# Mutating a minibinder against flagellar FliJ

The target was the flagellar FliJ protein from a Betaproteobacteria bacterium.

Target sequence: MEGPRSCWAALEDKAQRRINELQAEIAQAGQLLQTLYASRTRLLTLYQEYRDQLQSRTEQLGMQEAMNQRQFMSQLQTLHHRVEADIERTMAHQTALQDALRDADTERLKMKTLRENAQTAHNKEMARLEQRAMDVLGVQQYNRKAA

Starting binder sequence: MILKEIISRIARQFERLIKVAEKQFKNFEEEANEGGDSEDAEFLKEFFEEIFEEVEEILESIEELLEEIE

Computed backbone of the complex, before any changes:
Amino acid sequence: MEGPRSCWAALEDKAQRRINELQAEIAQAGQLLQTLYASRTRLLTLYQEYRDQLQSRTEQLGMQEAMNQRQFMSQLQTLHHRVEADIERTMAHQTALQDALRDADTERLKMKTLRENAQTAHNKEMARLEQRAMDVLGVQQYNRKAA
Amino acid sequence: MILKEIISRIARQFERLIKVAEKQFKNFEEEANEGGDSEDAEFLKEFFEEIFEEVEEILESIEELLEEIE
Repeated sequence: MEGPRSCWAALEDKAQRRINELQAEIAQAGQLLQTLYASRTRLLTLYQEYRDQLQSRTEQLGMQEAMNQRQFMSQLQTLHHRVEADIERTMAHQTALQDALRDADTERLKMKTLRENAQTAHNKEMARLEQRAMDVLGVQQYNRKAA
Repeated sequence: MILKEIISRIARQFERLIKVAEKQFKNFEEEANEGGDSEDAEFLKEFFEEIFEEVEEILESIEELLEEIE
């Protein structure tokens, strides 16, 4: 009885530590998403401003400079697309972490239930032993009065 | 670990953009020196300086997050 109860409590604690780790990882994924959303917005703004400035001034640029500017715009677009892909990866990872958190909480609840059931079984046995002792005492008292 | 990989890749992409912007900035400096009065080149140079600052700030934010996760 005591060994199985000690085992369930340890398993419950292990599940709780796993829950704590997952919550920290979910928060870190959230922080990364905030940074990626901000980066996406800033990259789009930089691209739009640069495109507008380049269009208003293209006639005064030489051929090589115009090619260099178009290459820079292409790099901004490429980076923006890669940030979008990383947002999708981070969201998928966060969802997987949330699923793992749900599983870890289920495991914690199972270990808690097993610990509580073991305690209840122990309490019932102690109560049965106490009742048998009280029944013996009651019979002795009754016999003495009848006498 | 997946987050560390994502952050590292993003940092490298911003570093590449900084290098491209540096090359464009040097081209504007060379054009201004050779072309004499090039108001459009000077305006784009100032605009690229703003781009440098924005991109460097983004990269610093990403690198700070990488250190927190490690």

Every structure and binding outcome here is a computer prediction, and none was measured in the lab.

1. I69->Q came out level with the starting design in the prediction. Near the end of the binder's second helix, isoleucine had rested against the target's Q28. Glutamine kept that contact and added a hydrogen bond, but the polar pairing brought no clear advantage. The starting design remained the incumbent.

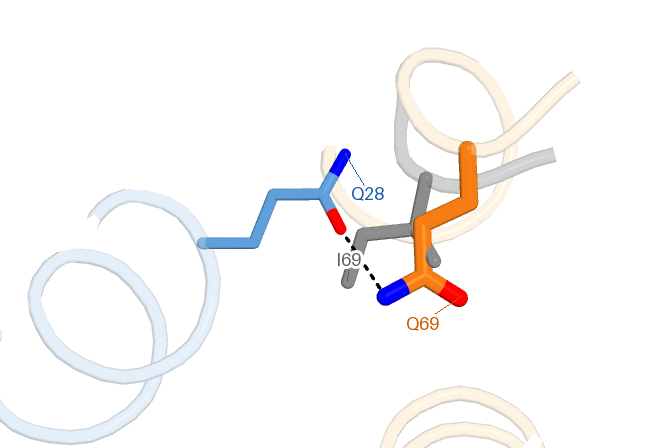
I69->Q beside the target's Q28, with the old side chain in gray, the new one in orange and target residues in blue. In every panel, a dashed line is a polar contact in that particular model; only those that persist from model to model count as bonds in the text.

2. F14->E + N27->R fell behind in the prediction and was dropped. On the binder's first helix, F14 had lain against the target's L43 and L79, while N27 only grazed E65 and N68. The candidate could not be placed reliably. Putting a charge against leucines is a plausible cause, though neither mutation was tested alone.

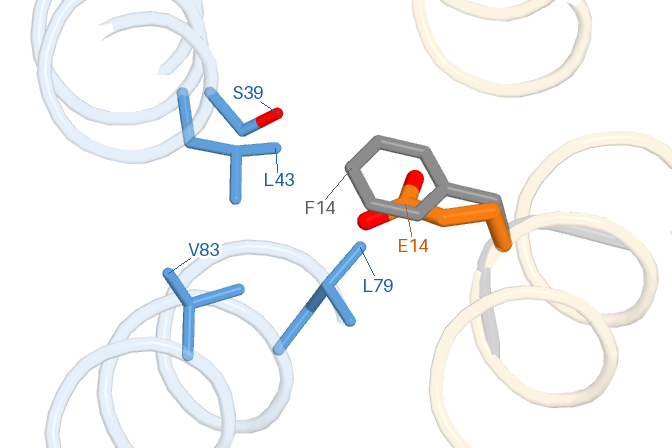
F14->E, laid onto the earlier design's pose, near the target's S39, L43, L79 and V83.

3. With V20->Y + L65->Y, predicted binding came out behind, and the incumbent stayed. The binder's V20 had met the target's F72, and L65 had met Q31 and L32. No trustworthy complex emerged, so crowding by one or both tyrosine rings is only a guess.

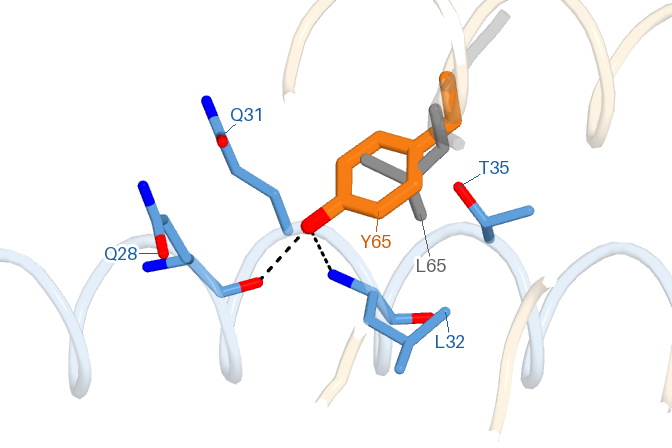
L65->Y near the target's Q28, Q31, L32 and T35.

4. I58->Y + L65->T also finished behind in the prediction and was discarded. I58, on the binder's second helix, had leaned on the target's S39 and R42. The new binding arrangement was uncertain. Tyrosine may have been too broad there, or threonine too short and polar to cover the target's L32.

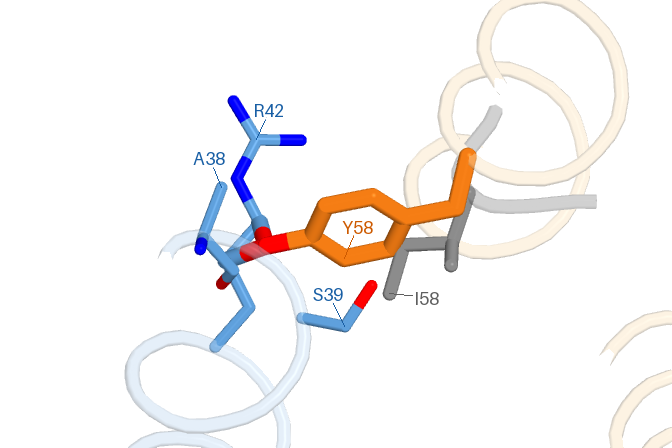
I58->Y near the target's A38, S39 and R42.

5. I51->Y came out behind in the prediction and was not kept. The binder's isoleucine had sat between the target's L46 and F72, and this substitution alone left the complex without a dependable pose. A large ring tipped with a hydroxyl probably suited that greasy spot poorly.

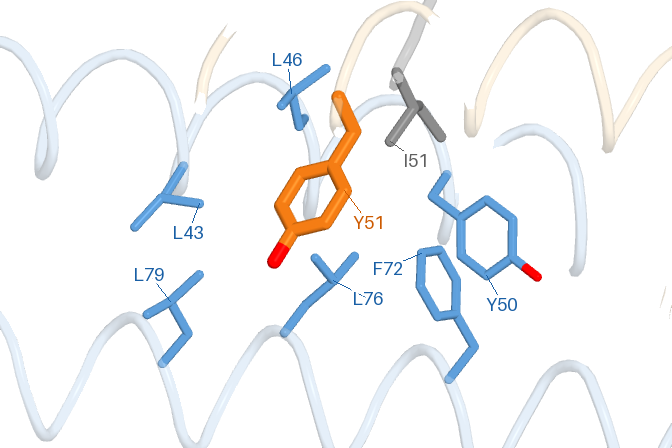
I51->Y among the target's L43, L46, Y50, F72, L76 and L79.

6. The prediction put I51->V about even with the incumbent, which stayed. Valine still reached the target's L46 and F72, although the binder's L17 shifted from L79 to Q75. Position 51 seemed to accept a smaller branched hydrophobic residue more readily than an aromatic one.

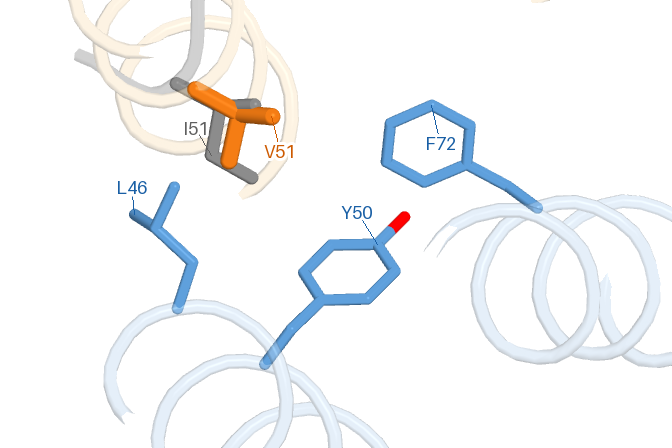
I51->V beside the target's L46, Y50 and F72.

7. F47->Q + E50->K came out ahead in the prediction and became the incumbent. On the binder's second helix, F47 had covered the target's E49, Y50 and Q53, whereas glutamine only brushed Y50. The binder's E50 had lacked a steady partner, but lysine formed a salt bridge with the target's E49. Reversing a charge beside that acid may have helped, though the two mutations cannot be separated.

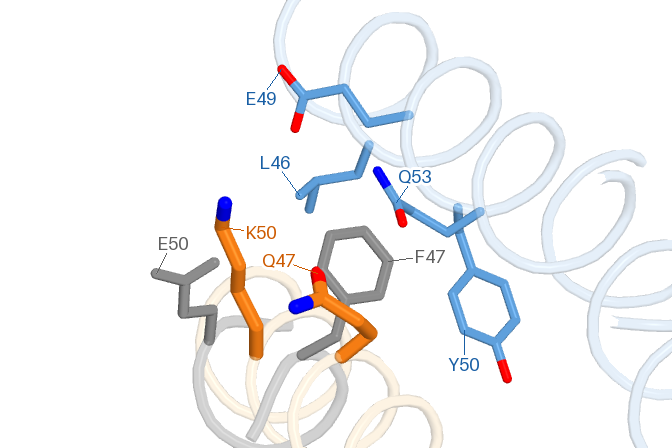
F47->Q + E50->K near the target's L46, E49, Y50 and Q53.

8. I10->L + F43->A moved ahead in the prediction, and both mutations were carried forward. In the first helix, leucine skimmed the target's L36 and D86 as isoleucine had, and also came near V83. In the second, alanine gave up the phenylalanine's packing on Q53 and R57, hardly reaching R57. Elsewhere, the binder's Q13 gained contact with the target's L79, and L17 and V20 with F72. The helices may have seated better, but the local contacts do not explain the gain.

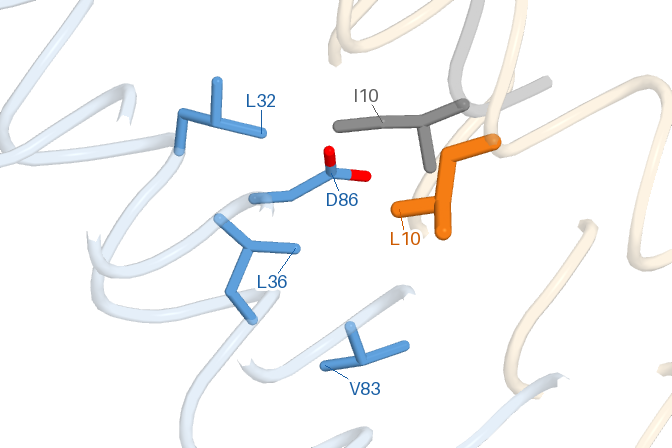
I10->L near the target's L32, L36, V83 and D86.

9. D40->T + I58->M came out far ahead in the prediction and took over as the incumbent. The binder's T40 kept the aspartate's hydrogen bond to the target's Q60 and packed against R57 in place of a backbone hydrogen bond. Where I58 now touched only the target's R42, the longer, flexible methionine also reached S39 and L43. The binder's A43 and L44 gained packing on R57 and L61, respectively. Closer fit along the second helix is a likely reason, with the credit undivided between the mutations.

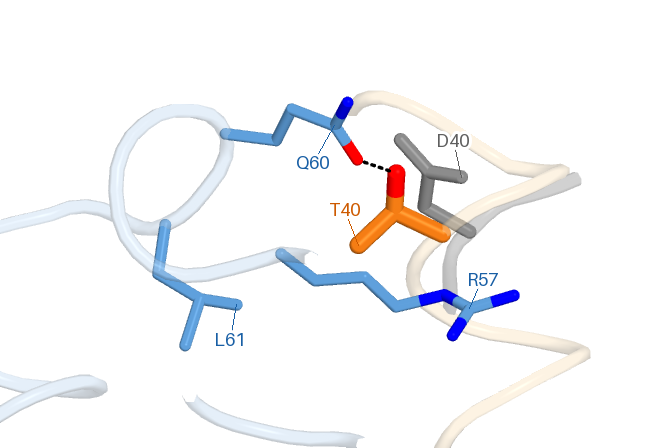
D40->T beside the target's R57, Q60 and L61.

10. F14->N + E54->T landed far behind in the prediction and was dropped. The binder's F14 had pressed on the target's L79, which asparagine scarcely reached. E54 had formed a salt bridge with the target's R42 and lain against L46, whereas threonine merely rested on R42. Losing hydrophobic cover, the charge pair or both could account for the fall.

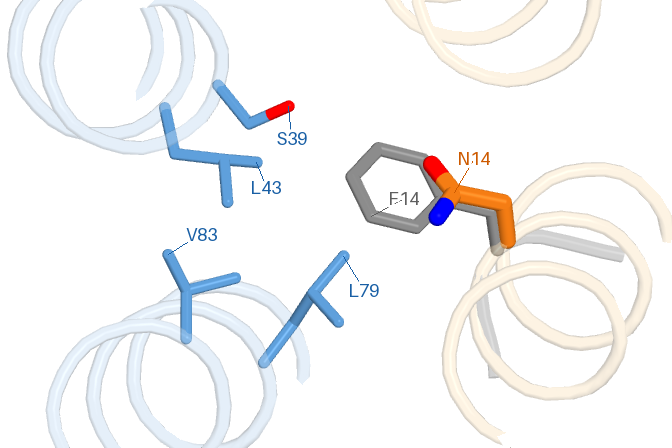
F14->N near the target's S39, L43, L79 and V83.

11. L44->F came out ahead in the prediction and became the incumbent. On the binder's second helix, leucine had touched the target's Q53, R57 and L61. Phenylalanine kept these and extended to Y50 and L54, while the binder's T40 and A43 gained hydrogen bonds to R57 and Q53. Some first-helix contacts were lost, but the ring apparently filled this largely hydrophobic patch better. Here the gain belonged to a single mutation.

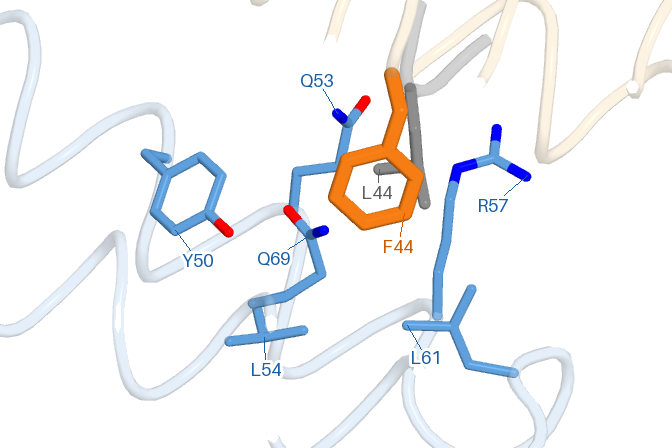
L44->F among the target's Y50, Q53, L54, R57, L61 and Q69.

12. I6->L + Q13->A made little difference to predicted binding, so the incumbent stayed. The binder's I6 had touched the target's L32, D86 and R89, and leucine retained only D86. Alanine all but lost the glutamine's contact with L79. New packing by the binder's F14 on V83, and by L17 on Q75 and L76, may have compensated.

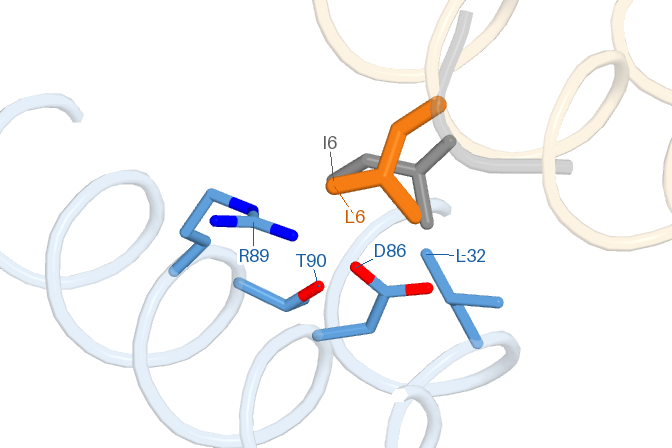
I6->L near the target's L32, D86, R89 and T90.

13. K4->E + V20->A ended roughly level in the prediction and was not adopted. Neither charge at binder position 4 found a lasting partner. Alanine at 20 still touched the target's F72, now joined by the binder's A21, suggesting that a small side chain was enough there.

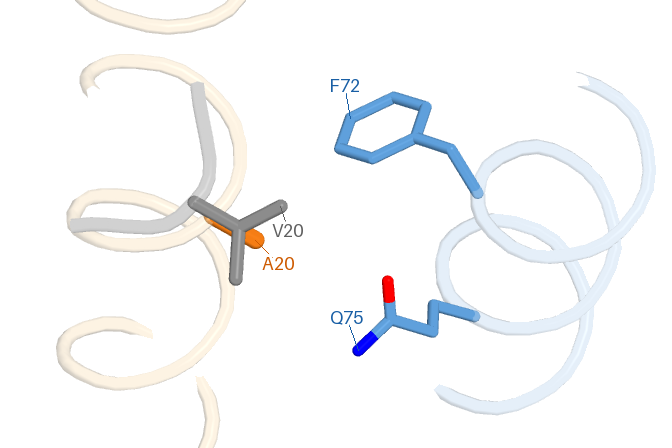
V20->A beside the target's F72 and Q75.

14. For E68->K, the prediction was essentially a tie, leaving the incumbent in place. Near the binder's C-terminus, glutamate had hydrogen-bonded to the target's Q31, which lysine only grazed. That peripheral bond apparently contributed little.

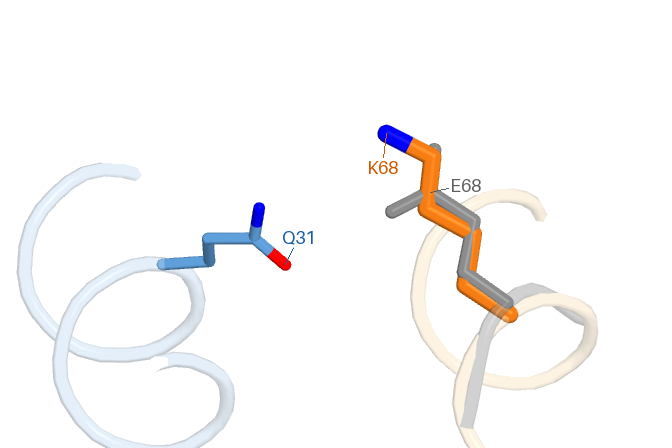
E68->K beside the target's Q31.

15. I51->W + E54->Y came out far behind in the prediction and was discarded. Tryptophan left the target's F72, the isoleucine's partner, for L46 and Y50. Tyrosine stayed on L46 but could not replace the salt bridge to R42. The binder's Q24 and F28 also lost their hold on the target's Q69. Both mutations echoed earlier setbacks, an aromatic at 51 and the loss of E54, so either could have been responsible.

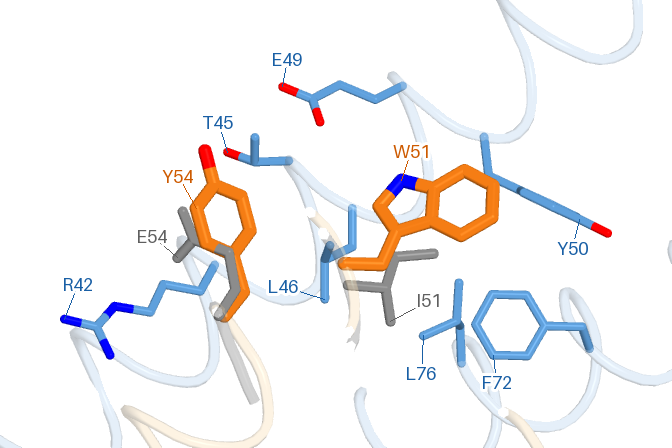
I51->W + E54->Y near the target's R42, L46, Y50 and F72.

16. L17->E + I51->Y trailed the incumbent in the prediction and was not kept. The binder's L17 had spanned the target's F72 and L79. Glutamate held L79 and hydrogen-bonded to Q75, but lost F72. Tyrosine at 51 kept F72 and added L76, while the binder's V20 came off F72. A charge beside this hydrophobic patch may have been costly, but the tyrosine had already fared poorly alone.

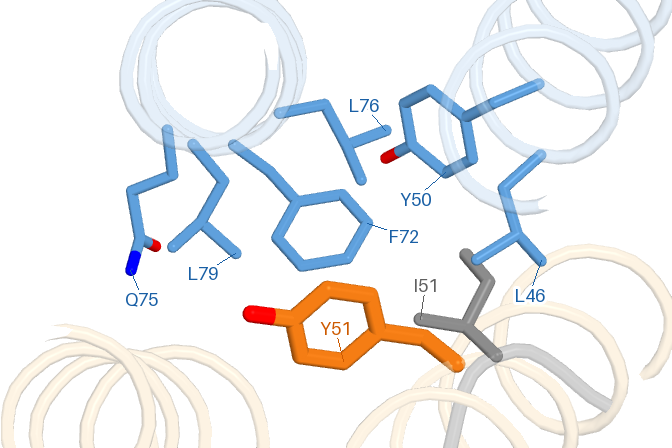
I51->Y among the target's L46, Y50, F72, Q75, L76 and L79.

17. L17->V + S61->D came out about even in the prediction, and the incumbent held. Valine preserved the binder's contact with the target's F72 and L79, consistent with hydrophobic character mattering more than exact size at 17. On the second helix, aspartate brushed the target's T35 as serine had, and approached R42 without forming a salt bridge.

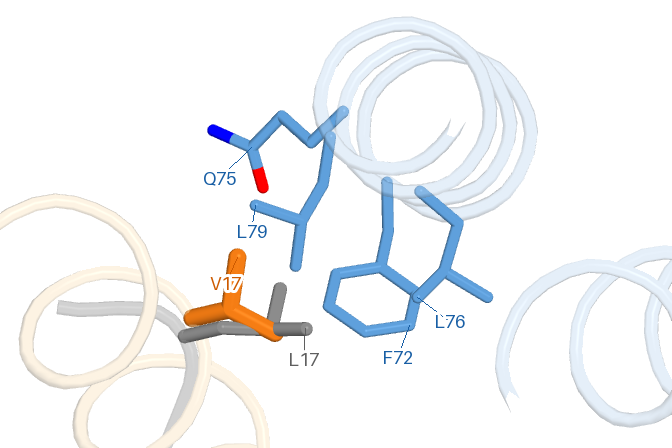
L17->V beside the target's F72, Q75, L76 and L79.

The best design was candidate 11, which came out far ahead of the start in the prediction and had a confidently modelled interface. It carried I10->L + D40->T + F43->A + L44->F + F47->Q + E50->K + I58->M.

Final binder sequence: MILKEIISRLARQFERLIKVAEKQFKNFEEEANEGGDSETAEAFKEQFEKIFEEVEEMLESIEELLEEIE

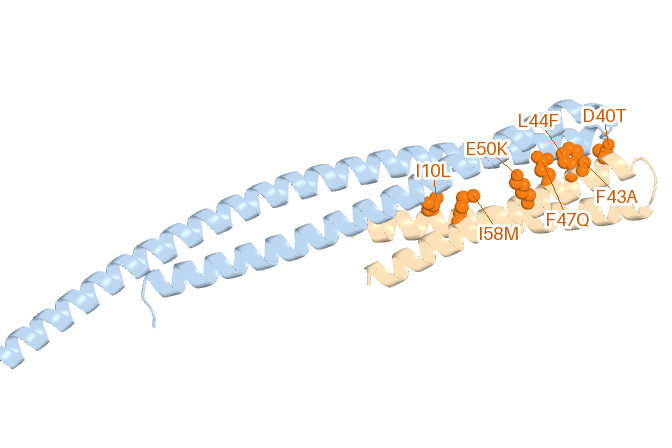
The final complex, with the target in pale blue, the binder in pale orange and side chains that differ from the start as orange spheres.

For this target, the predictions favored hydrophobic side chains sized to their sites. The clearest case was phenylalanine at binder position 44, against the target's Y50, L54 and L61. Around the target's F72 and L79, they favored keeping the binder's F14, leucine or valine at 17, a small residue at 20, and isoleucine or valine at 51. The binder's M58 reaching the target's L43, and T40 against R57 and Q60, were favored as a pair, as were L10 and A43.

The favored charges complemented the target's: binder E54 and E57 facing R42, and K50, which arrived with Q47, facing E49. Binder positions 4, 68 and 69 tolerated the changes tried.

The predictions argued against large aromatics at binder position 51. On the weaker evidence of paired mutations, they also disfavored polar residues at 14, a charge at 17, tyrosine at 20 or 58, and replacing E54 or L65.